Biochemist: The target is a cyclic nucleotide-binding domain-containing protein from Intrasporangium sp.: MTLRAFLRDDDLFSDVPDDLLDTIIERGSEQQVPSGRELVRQDQSGGGLHVLLDGSADVMINGKQVATLGPGDYFGEMSLIDKAPHSATVVSGPAGVKTFILSPATFQGLLDLSPHCDRVALKILTRRVRRLEEAARNTTA

The starting binder is a nanobody: DVQLQESGGGLVQAGGSLRLSCAASGSALTDYIVGWWRQAPGKEREFVARITPAGRKLLADSVKGRFTISIDSAENTLALQMNRLKPEDTAVYYCFARDVIQYWGQGTQVTVSS

Predicted starting complex, target first:
Amino acid sequence: MTLRAFLRDDDLFSDVPDDLLDTIIERGSEQQVPSGRELVRQDQSGGGLHVLLDGSADVMINGKQVATLGPGDYFGEMSLIDKAPHSATVVSGPAGVKTFILSPATFQGLLDLSPHCDRVALKILTRRVRRLEEAARNTTA
Amino acid sequence: DVQLQESGGGLVQAGGSLRLSCAASGSALTDYIVGWWRQAPGKEREFVARITPAGRKLLADSVKGRFTISIDSAENTLALQMNRLKPEDTAVYYCFARDVIQYWGQGTQVTVSS
Repeated sequence: MTLRAFLRDDDLFSDVPDDLLDTIIERGSEQQVPSGRELVRQDQSGGGLHVLLDGSADVMINGKQVATLGPGDYFGEMSLIDKAPHSATVVSGPAGVKTFILSPATFQGLLDLSPHCDRVALKILTRRVRRLEEAARNTTA
Repeated sequence: DVQLQESGGGLVQAGGSLRLSCAASGSALTDYIVGWWRQAPGKEREFVARITPAGRKLLADSVKGRFTISIDSAENTLALQMNRLKPEDTAVYYCFARDVIQYWGQGTQVTVSS
């Protein structure tokens, strides 16, 4: 599957017009990461949005694995919205991982070009609010 | 917490079909990213398919066009319809549900004979 086809089917970029999607692809970057590498580290900031294209990555909170991310998942998204520290460490999985990376500076420049990038930011925030709501419910259960 | 139970695995001849089900309790599946991974003997787990809360579906290239993923929200079940099965589809299939924490079923064996 091409990067363009992959992002077209992705939840975050599904509403982005084709010409803007092509610009996002041009300005972002792909990275192939061997197994066992930290992609972002808990309590540190930076790094931008990572969208998993292939392989897997493990989400670690306080040294404990809490999730396995696969194709179509994303992380590091708070770098696009604020500069808050990451809530988890993400480590490339046993077969490594291929990611598409969008830096905060690149994303900010895209926001200035199109209101469709505002919709991407809104989707990120909505998903984060839902995650916080689920965590609050599960903590009391 | 979400509790997941797979069913529908078994032995099938190549070219055949199977439908896997994953029954969920504790929470509505529509609030989670839900899907399937599989693991063949001696191999790492392989992504198969998932649905987001917004209803967006993604299938691995190896199964696209042959497998279909769906949720029955009334029954709170996730399904994987597997058509035109090949021997390389032989694996234990695990359903998952994830928000911050990922929940797994115990797996169901699919064996495709040539």

How does it sit?

Structural biologist: The structures and binding effects here are all predictions, not experimental findings. Numbering runs sequentially along each chain, without an antibody scheme.

The binder's CDR3 lies along the target's V66 to L69 strand and reaches the helix carrying R131 and E134. CDR2 meets target F6, D11 and S14, while framework residues W37 and F47 cover the loop at target G70 and P71.

Biochemist: In the first trial, would Y32L strengthen the grip?

Structural biologist: No, it weakens the predicted grip. This CDR1 tyrosine only grazes target E134, yet leucine leaves no reliable binding pose. So faint a contact doesn't explain the loss.

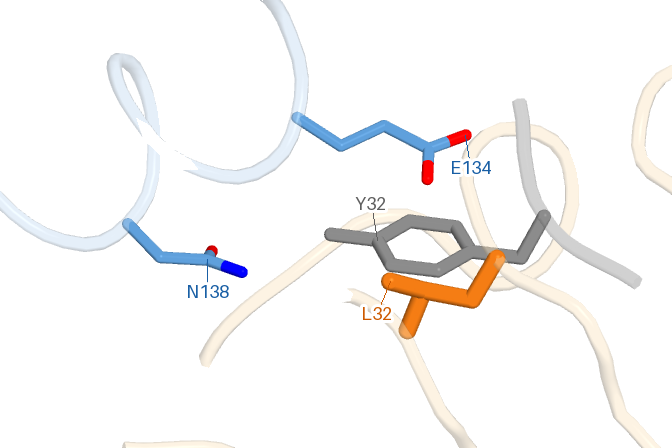
Y32L near target E134 and N138, with the old side chain gray, the new one orange and target residues blue. These views use one predicted model apiece and draw its polar contacts as dashes; the description keeps to bonds found in a majority of the models.

Biochemist: Does Y103R make a better binder?

Structural biologist: Yes, it is predicted to, and it becomes the current lead. Neither side chain at this CDR3 position holds a steady target contact. Binder I101 now rests against target V66, so the benefit may be indirect.

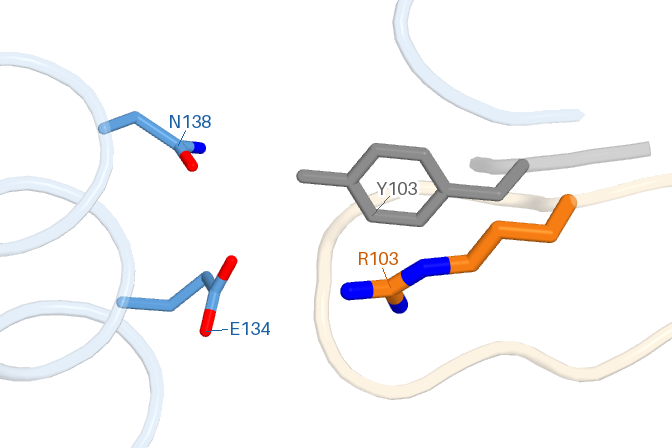
Y103R with target E134 and N138.

Biochemist: Could you say whether R56Y is favourable?

Structural biologist: It is predicted to be neutral, so arginine stays. In CDR2, tyrosine loses the salt bridge to target D11 and the contact with D9, but still lies against D11 and hydrogen-bonds to S14. The charge seems dispensable.

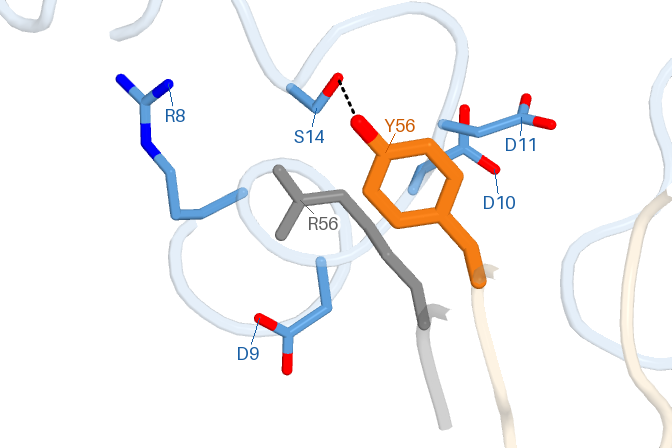
R56Y beside target D9, D11 and S14.

Biochemist: Evaluate R98Q: better, worse or equivalent?

Structural biologist: Far worse, as modelled. This CDR3 arginine touches target A67, hydrogen-bonds to the T68 backbone and forms a salt bridge with D73. Glutamine gives no dependable pose, probably because a shorter, uncharged side chain cannot replace that bridge.

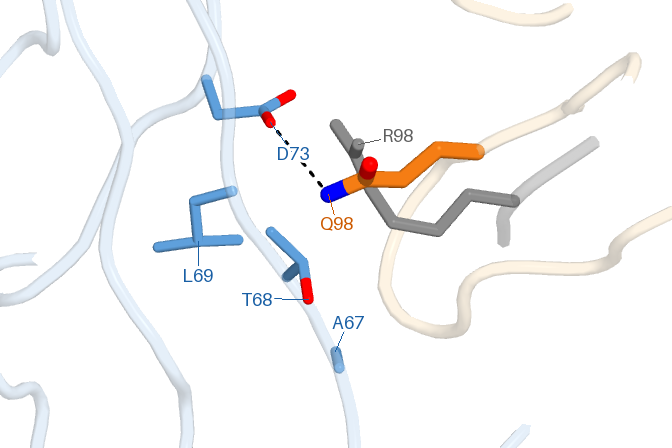
R98Q beside target A67, T68 and D73.

Biochemist: Does A54E do anything to binding?

Structural biologist: Yes, it strengthens predicted binding and joins the current lead. Alanine in CDR2 hardly reaches target D11. Glutamate lies against target R127 and forms a salt bridge with R130, which apparently outweighs having the negative D11 nearby.

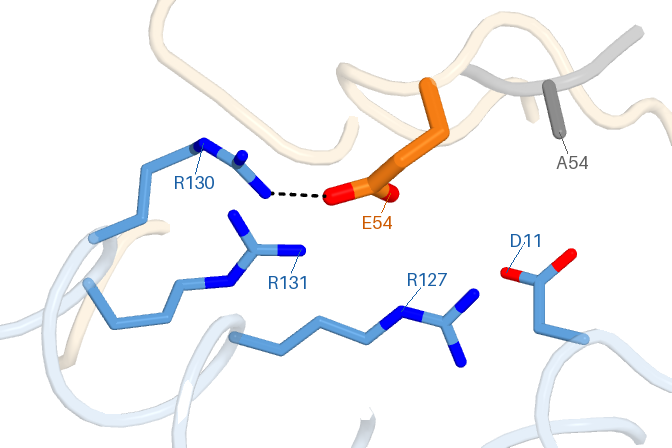
A54E among target D11, R127 and R130.

Biochemist: Is binding worse or better with I101Y?

Structural biologist: Neither, by prediction, so isoleucine stays. Both CDR3 side chains rest on target V66. Binder D99 trades its hydrogen bond to target N138 for one to the A135 backbone, with no evident net benefit.

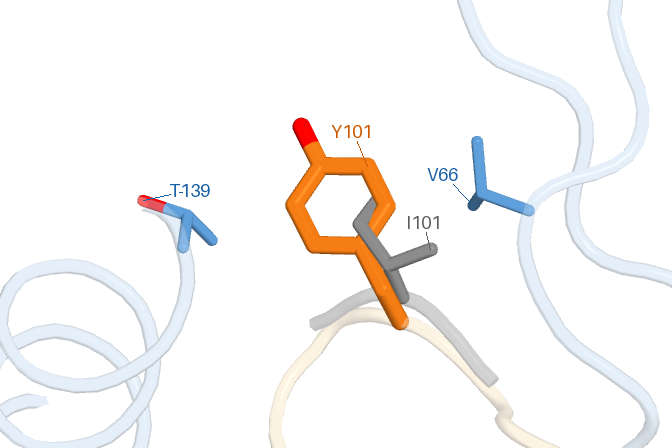
I101Y near target V66 and T139.

Biochemist: Would I33N + T52N + I101E strengthen the grip?

Structural biologist: No, the modelled grip weakens. In CDR1, N33 gains a hydrogen bond to target D73. In CDR2, N52 only brushes target D11, as threonine does. Binder E101 still meets target V66, where a charge may suit the hydrophobic surface poorly, but no swap is isolated.

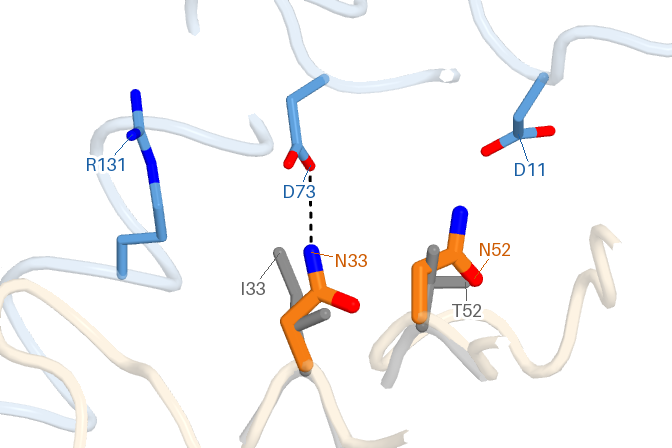
I33N + T52N with target D11, D73 and R131.

Biochemist: Does E54G + R98Q + I101V make a better binder?

Structural biologist: No, a far worse one is predicted, with no trustworthy pose. The swaps remove the partners of target R130 and D73 and shorten the side chain on V66. R98Q is already very damaging alone, so it may suffice to explain this.

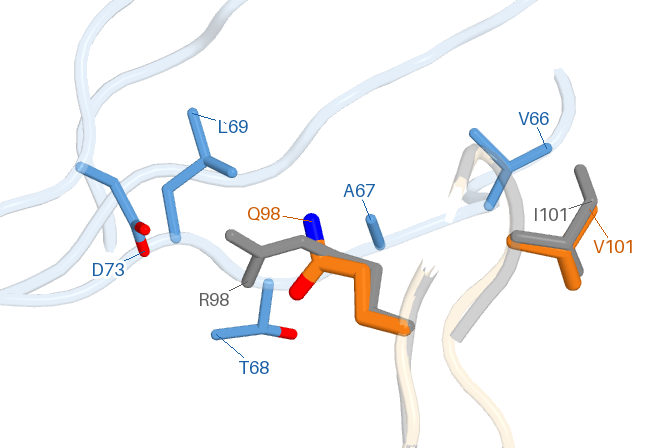
R98Q + I101V laid onto the earlier design's pose, near target V66, T68 and D73.

Biochemist: Is D99S a favourable swap?

Structural biologist: It computes as neutral, and aspartate stays. This CDR3 residue touches target A135 and hydrogen-bonds to N138, whereas serine leans on E134. That helix seems to accept either small polar side chain.

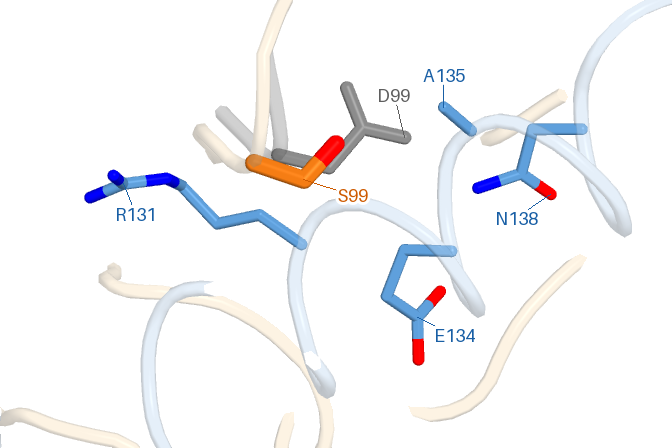
D99S beside target E134, A135 and N138.

Biochemist: How does Q102L rate: better, worse or equivalent?

Structural biologist: Far worse in the prediction. This CDR3 glutamine pairs backbone to backbone with target V66, lies over A67 and T68, and hydrogen-bonds to the T68 backbone. With leucine, the binder cannot be placed confidently. Its side chain cannot hydrogen-bond, which suggests the amide helps secure the loop along the strand.

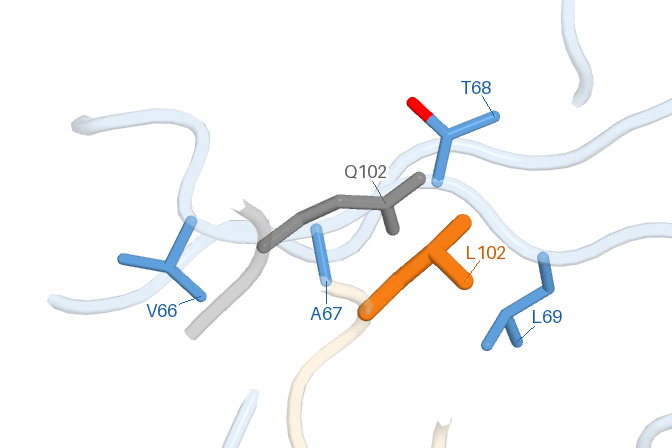
Q102L along target V66 to L69.

Biochemist: Does E54A + I101E + R103Y affect binding at all?

Structural biologist: Yes, it greatly weakens computed binding, and no convincing pose remains. It undoes both earlier gains, removing the bridge to target R130, and puts a charge where isoleucine meets target V66. Their shares of the loss can't be separated.

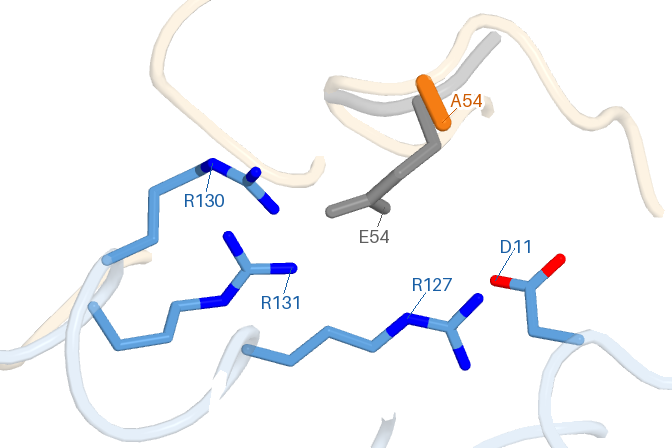
E54A laid onto the earlier design's pose, near target D11, R127 and R130.

Biochemist: Is binding worse or better with V100L?

Structural biologist: Worse, as predicted. Valine in CDR3 sits against target A135, while leucine meets I61 instead. Binder S27, D31 and D99 also lose contacts with the target helix, so the longer side chain may disturb the fit there.

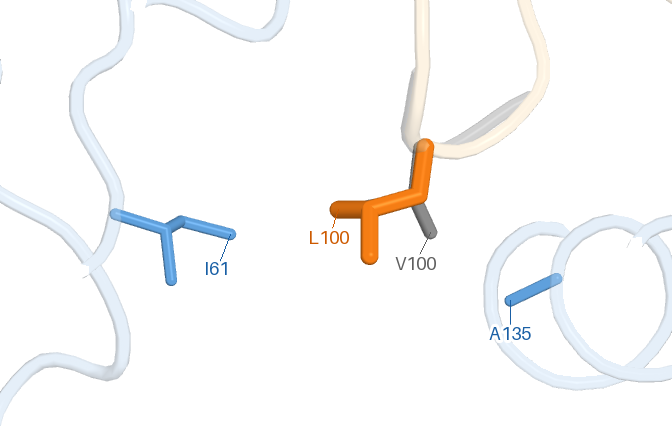
V100L with target I61 and A135.

Biochemist: Would Y32L strengthen the grip of the current lead?

Structural biologist: No, predicted binding stays roughly level, and tyrosine remains. Here it touches and hydrogen-bonds to target N138, while leucine finds E134. The same swap harms the starting design, so its effect appears to depend on the surrounding residues.

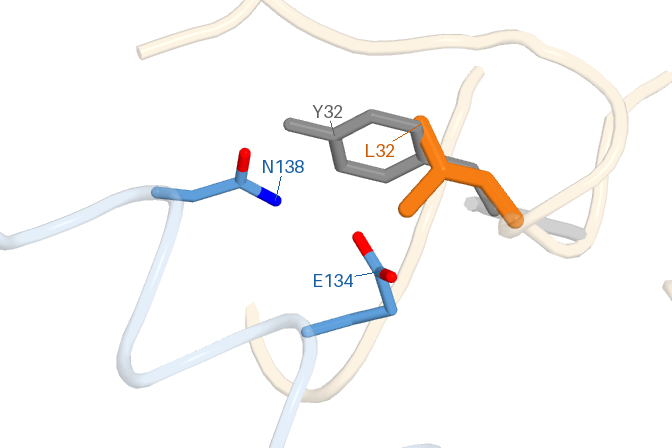
Y32L beside target E134 and N138.

Biochemist: Does I33F + R98D + I101Y improve the binder?

Structural biologist: No, it is predicted to be far worse, without a reliable pose. Binder D98 would face target D73 with a like charge, a plausible cause. I101Y alone is neutral, but the added bulk of binder F33 near target D73 and R131 could contribute.

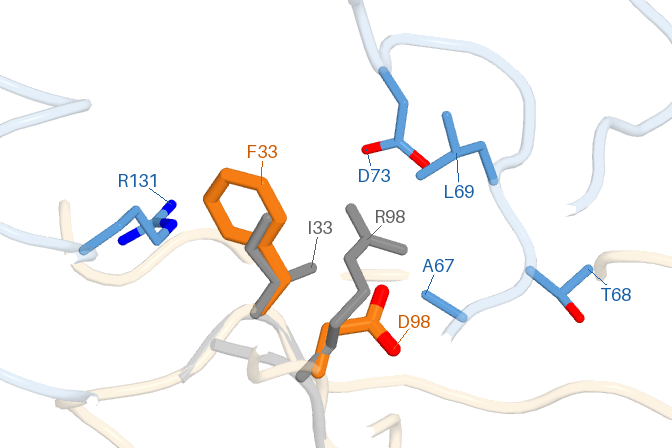
I33F + R98D laid onto the earlier design's pose, near target T68, D73 and R131.

Biochemist: Could you say whether Y32R favours binding?

Structural biologist: It is expected neither to help nor to harm, and isn't kept. Arginine only skims target N138, and both binder positions 27 and 32 lose their hydrogen bonds to it. Those bonds seem to matter little.

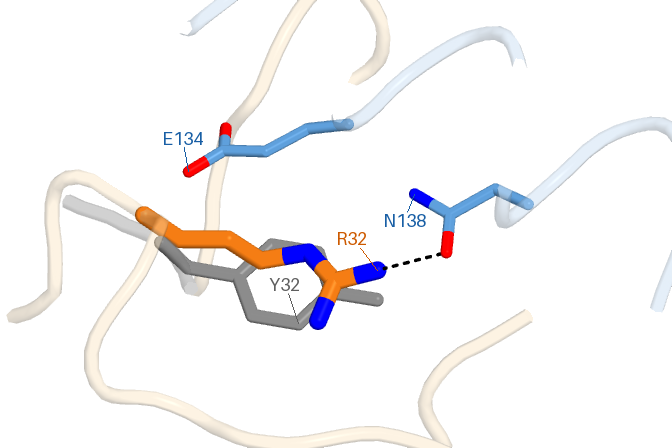
Y32R near target E134 and N138.

Biochemist: Evaluate D31N + R56Y + I101Y: better, worse or equivalent?

Structural biologist: Better, by prediction, and all three enter the current lead. In CDR1, N31 keeps touching target E134 without the charge repulsion, though the salt bridge to R137 goes. Binder S27 and Y32 gain hydrogen bonds to E134. Binder Y56 keeps contact with target D11 and S14, and binder Y101 spans target V66 and A135. Both tyrosine swaps are neutral alone in earlier designs, which points to D31N or a combined effect, but D31N is never isolated.

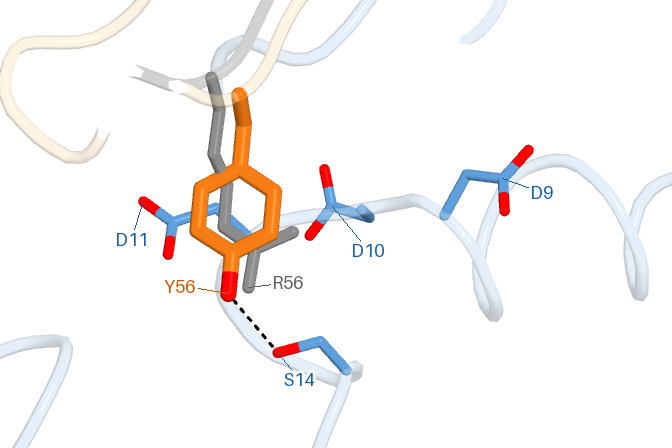
R56Y near target D9, D11 and S14.

Biochemist: Does Y101L do anything to binding?

Structural biologist: Yes, it weakens modelled binding. Leucine keeps target V66 but loses A135. The ring may help by reaching both strand and helix, which would also fit its earlier neutrality when it touches only V66.

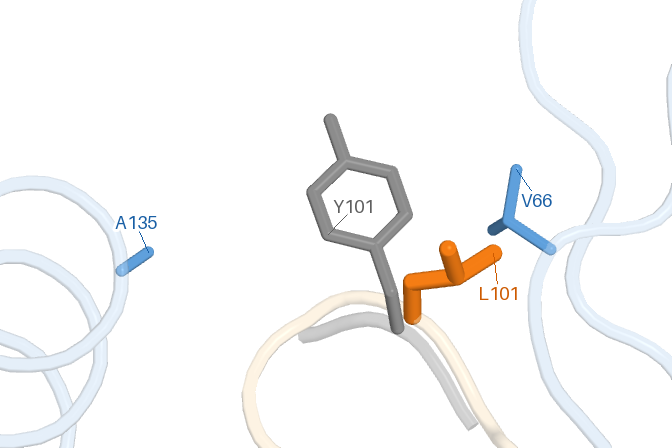
Y101L with target V66 and A135.

Biochemist: Is binding worse or better with Y56R?

Structural biologist: Neither, the prediction is about unchanged, so tyrosine stays. Arginine regains the salt bridge to target D11 and hydrogen-bonds to the D9 backbone instead of S14. The two arrangements appear comparable.

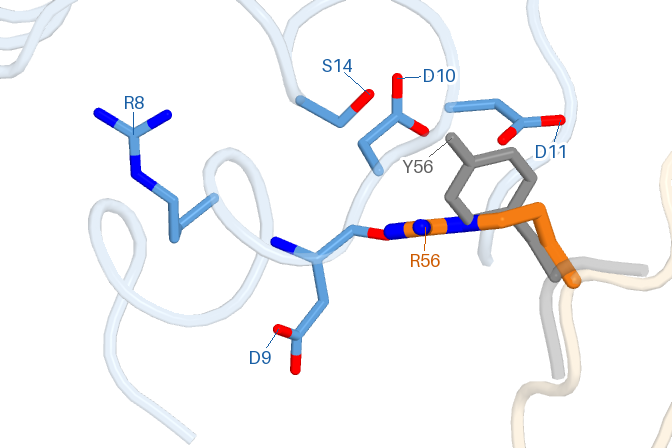
Y56R beside target D9, D11 and S14.

Biochemist: Which design is best overall?

Structural biologist: The one carrying D31N + A54E + R56Y + I101Y + Y103R, predicted to bind far better than the start and with a confident interface: DVQLQESGGGLVQAGGSLRLSCAASGSALTNYIVGWWRQAPGKEREFVARITPEGYKLLADSVKGRFTISIDSAENTLALQMNRLKPEDTAVYYCFARDVYQRWGQGTQVTVSS

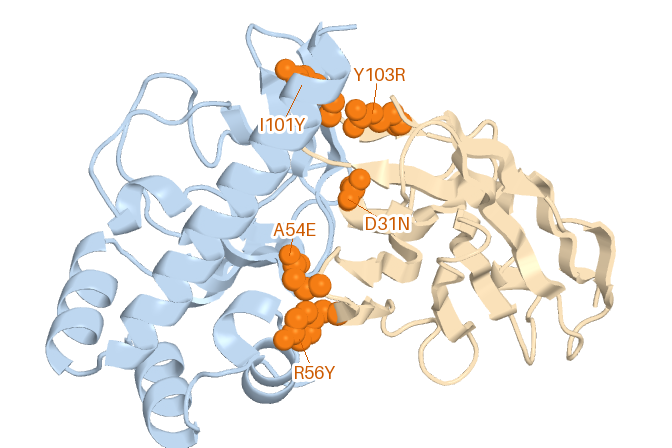
The final complex, with the target pale blue, the binder pale orange and side chains that differ from the start as orange spheres.

Biochemist: What does this target want from a binder?

Structural biologist: The predictions favour two polar anchors in CDR3: R98 pairing with target D73, and Q102 hydrogen-bonding along the target strand. They also favour an acid at binder 54 facing target R127 and R130, a compact valine at 100, and arginine at 103, whose role is unclear. In the final setting, tyrosine at 101 beats leucine, and an uncharged residue at 31 may suit target E134. Binder W37, F47 and L58 supply packing, though no trial varies them.

Binder positions 56 and 99 tolerate the alternatives tried, as does 32 in the improved design. The predictions argue against removing the positive charge at 98, putting leucine at 100 or 102 and, less certainly, placing an acid at 101.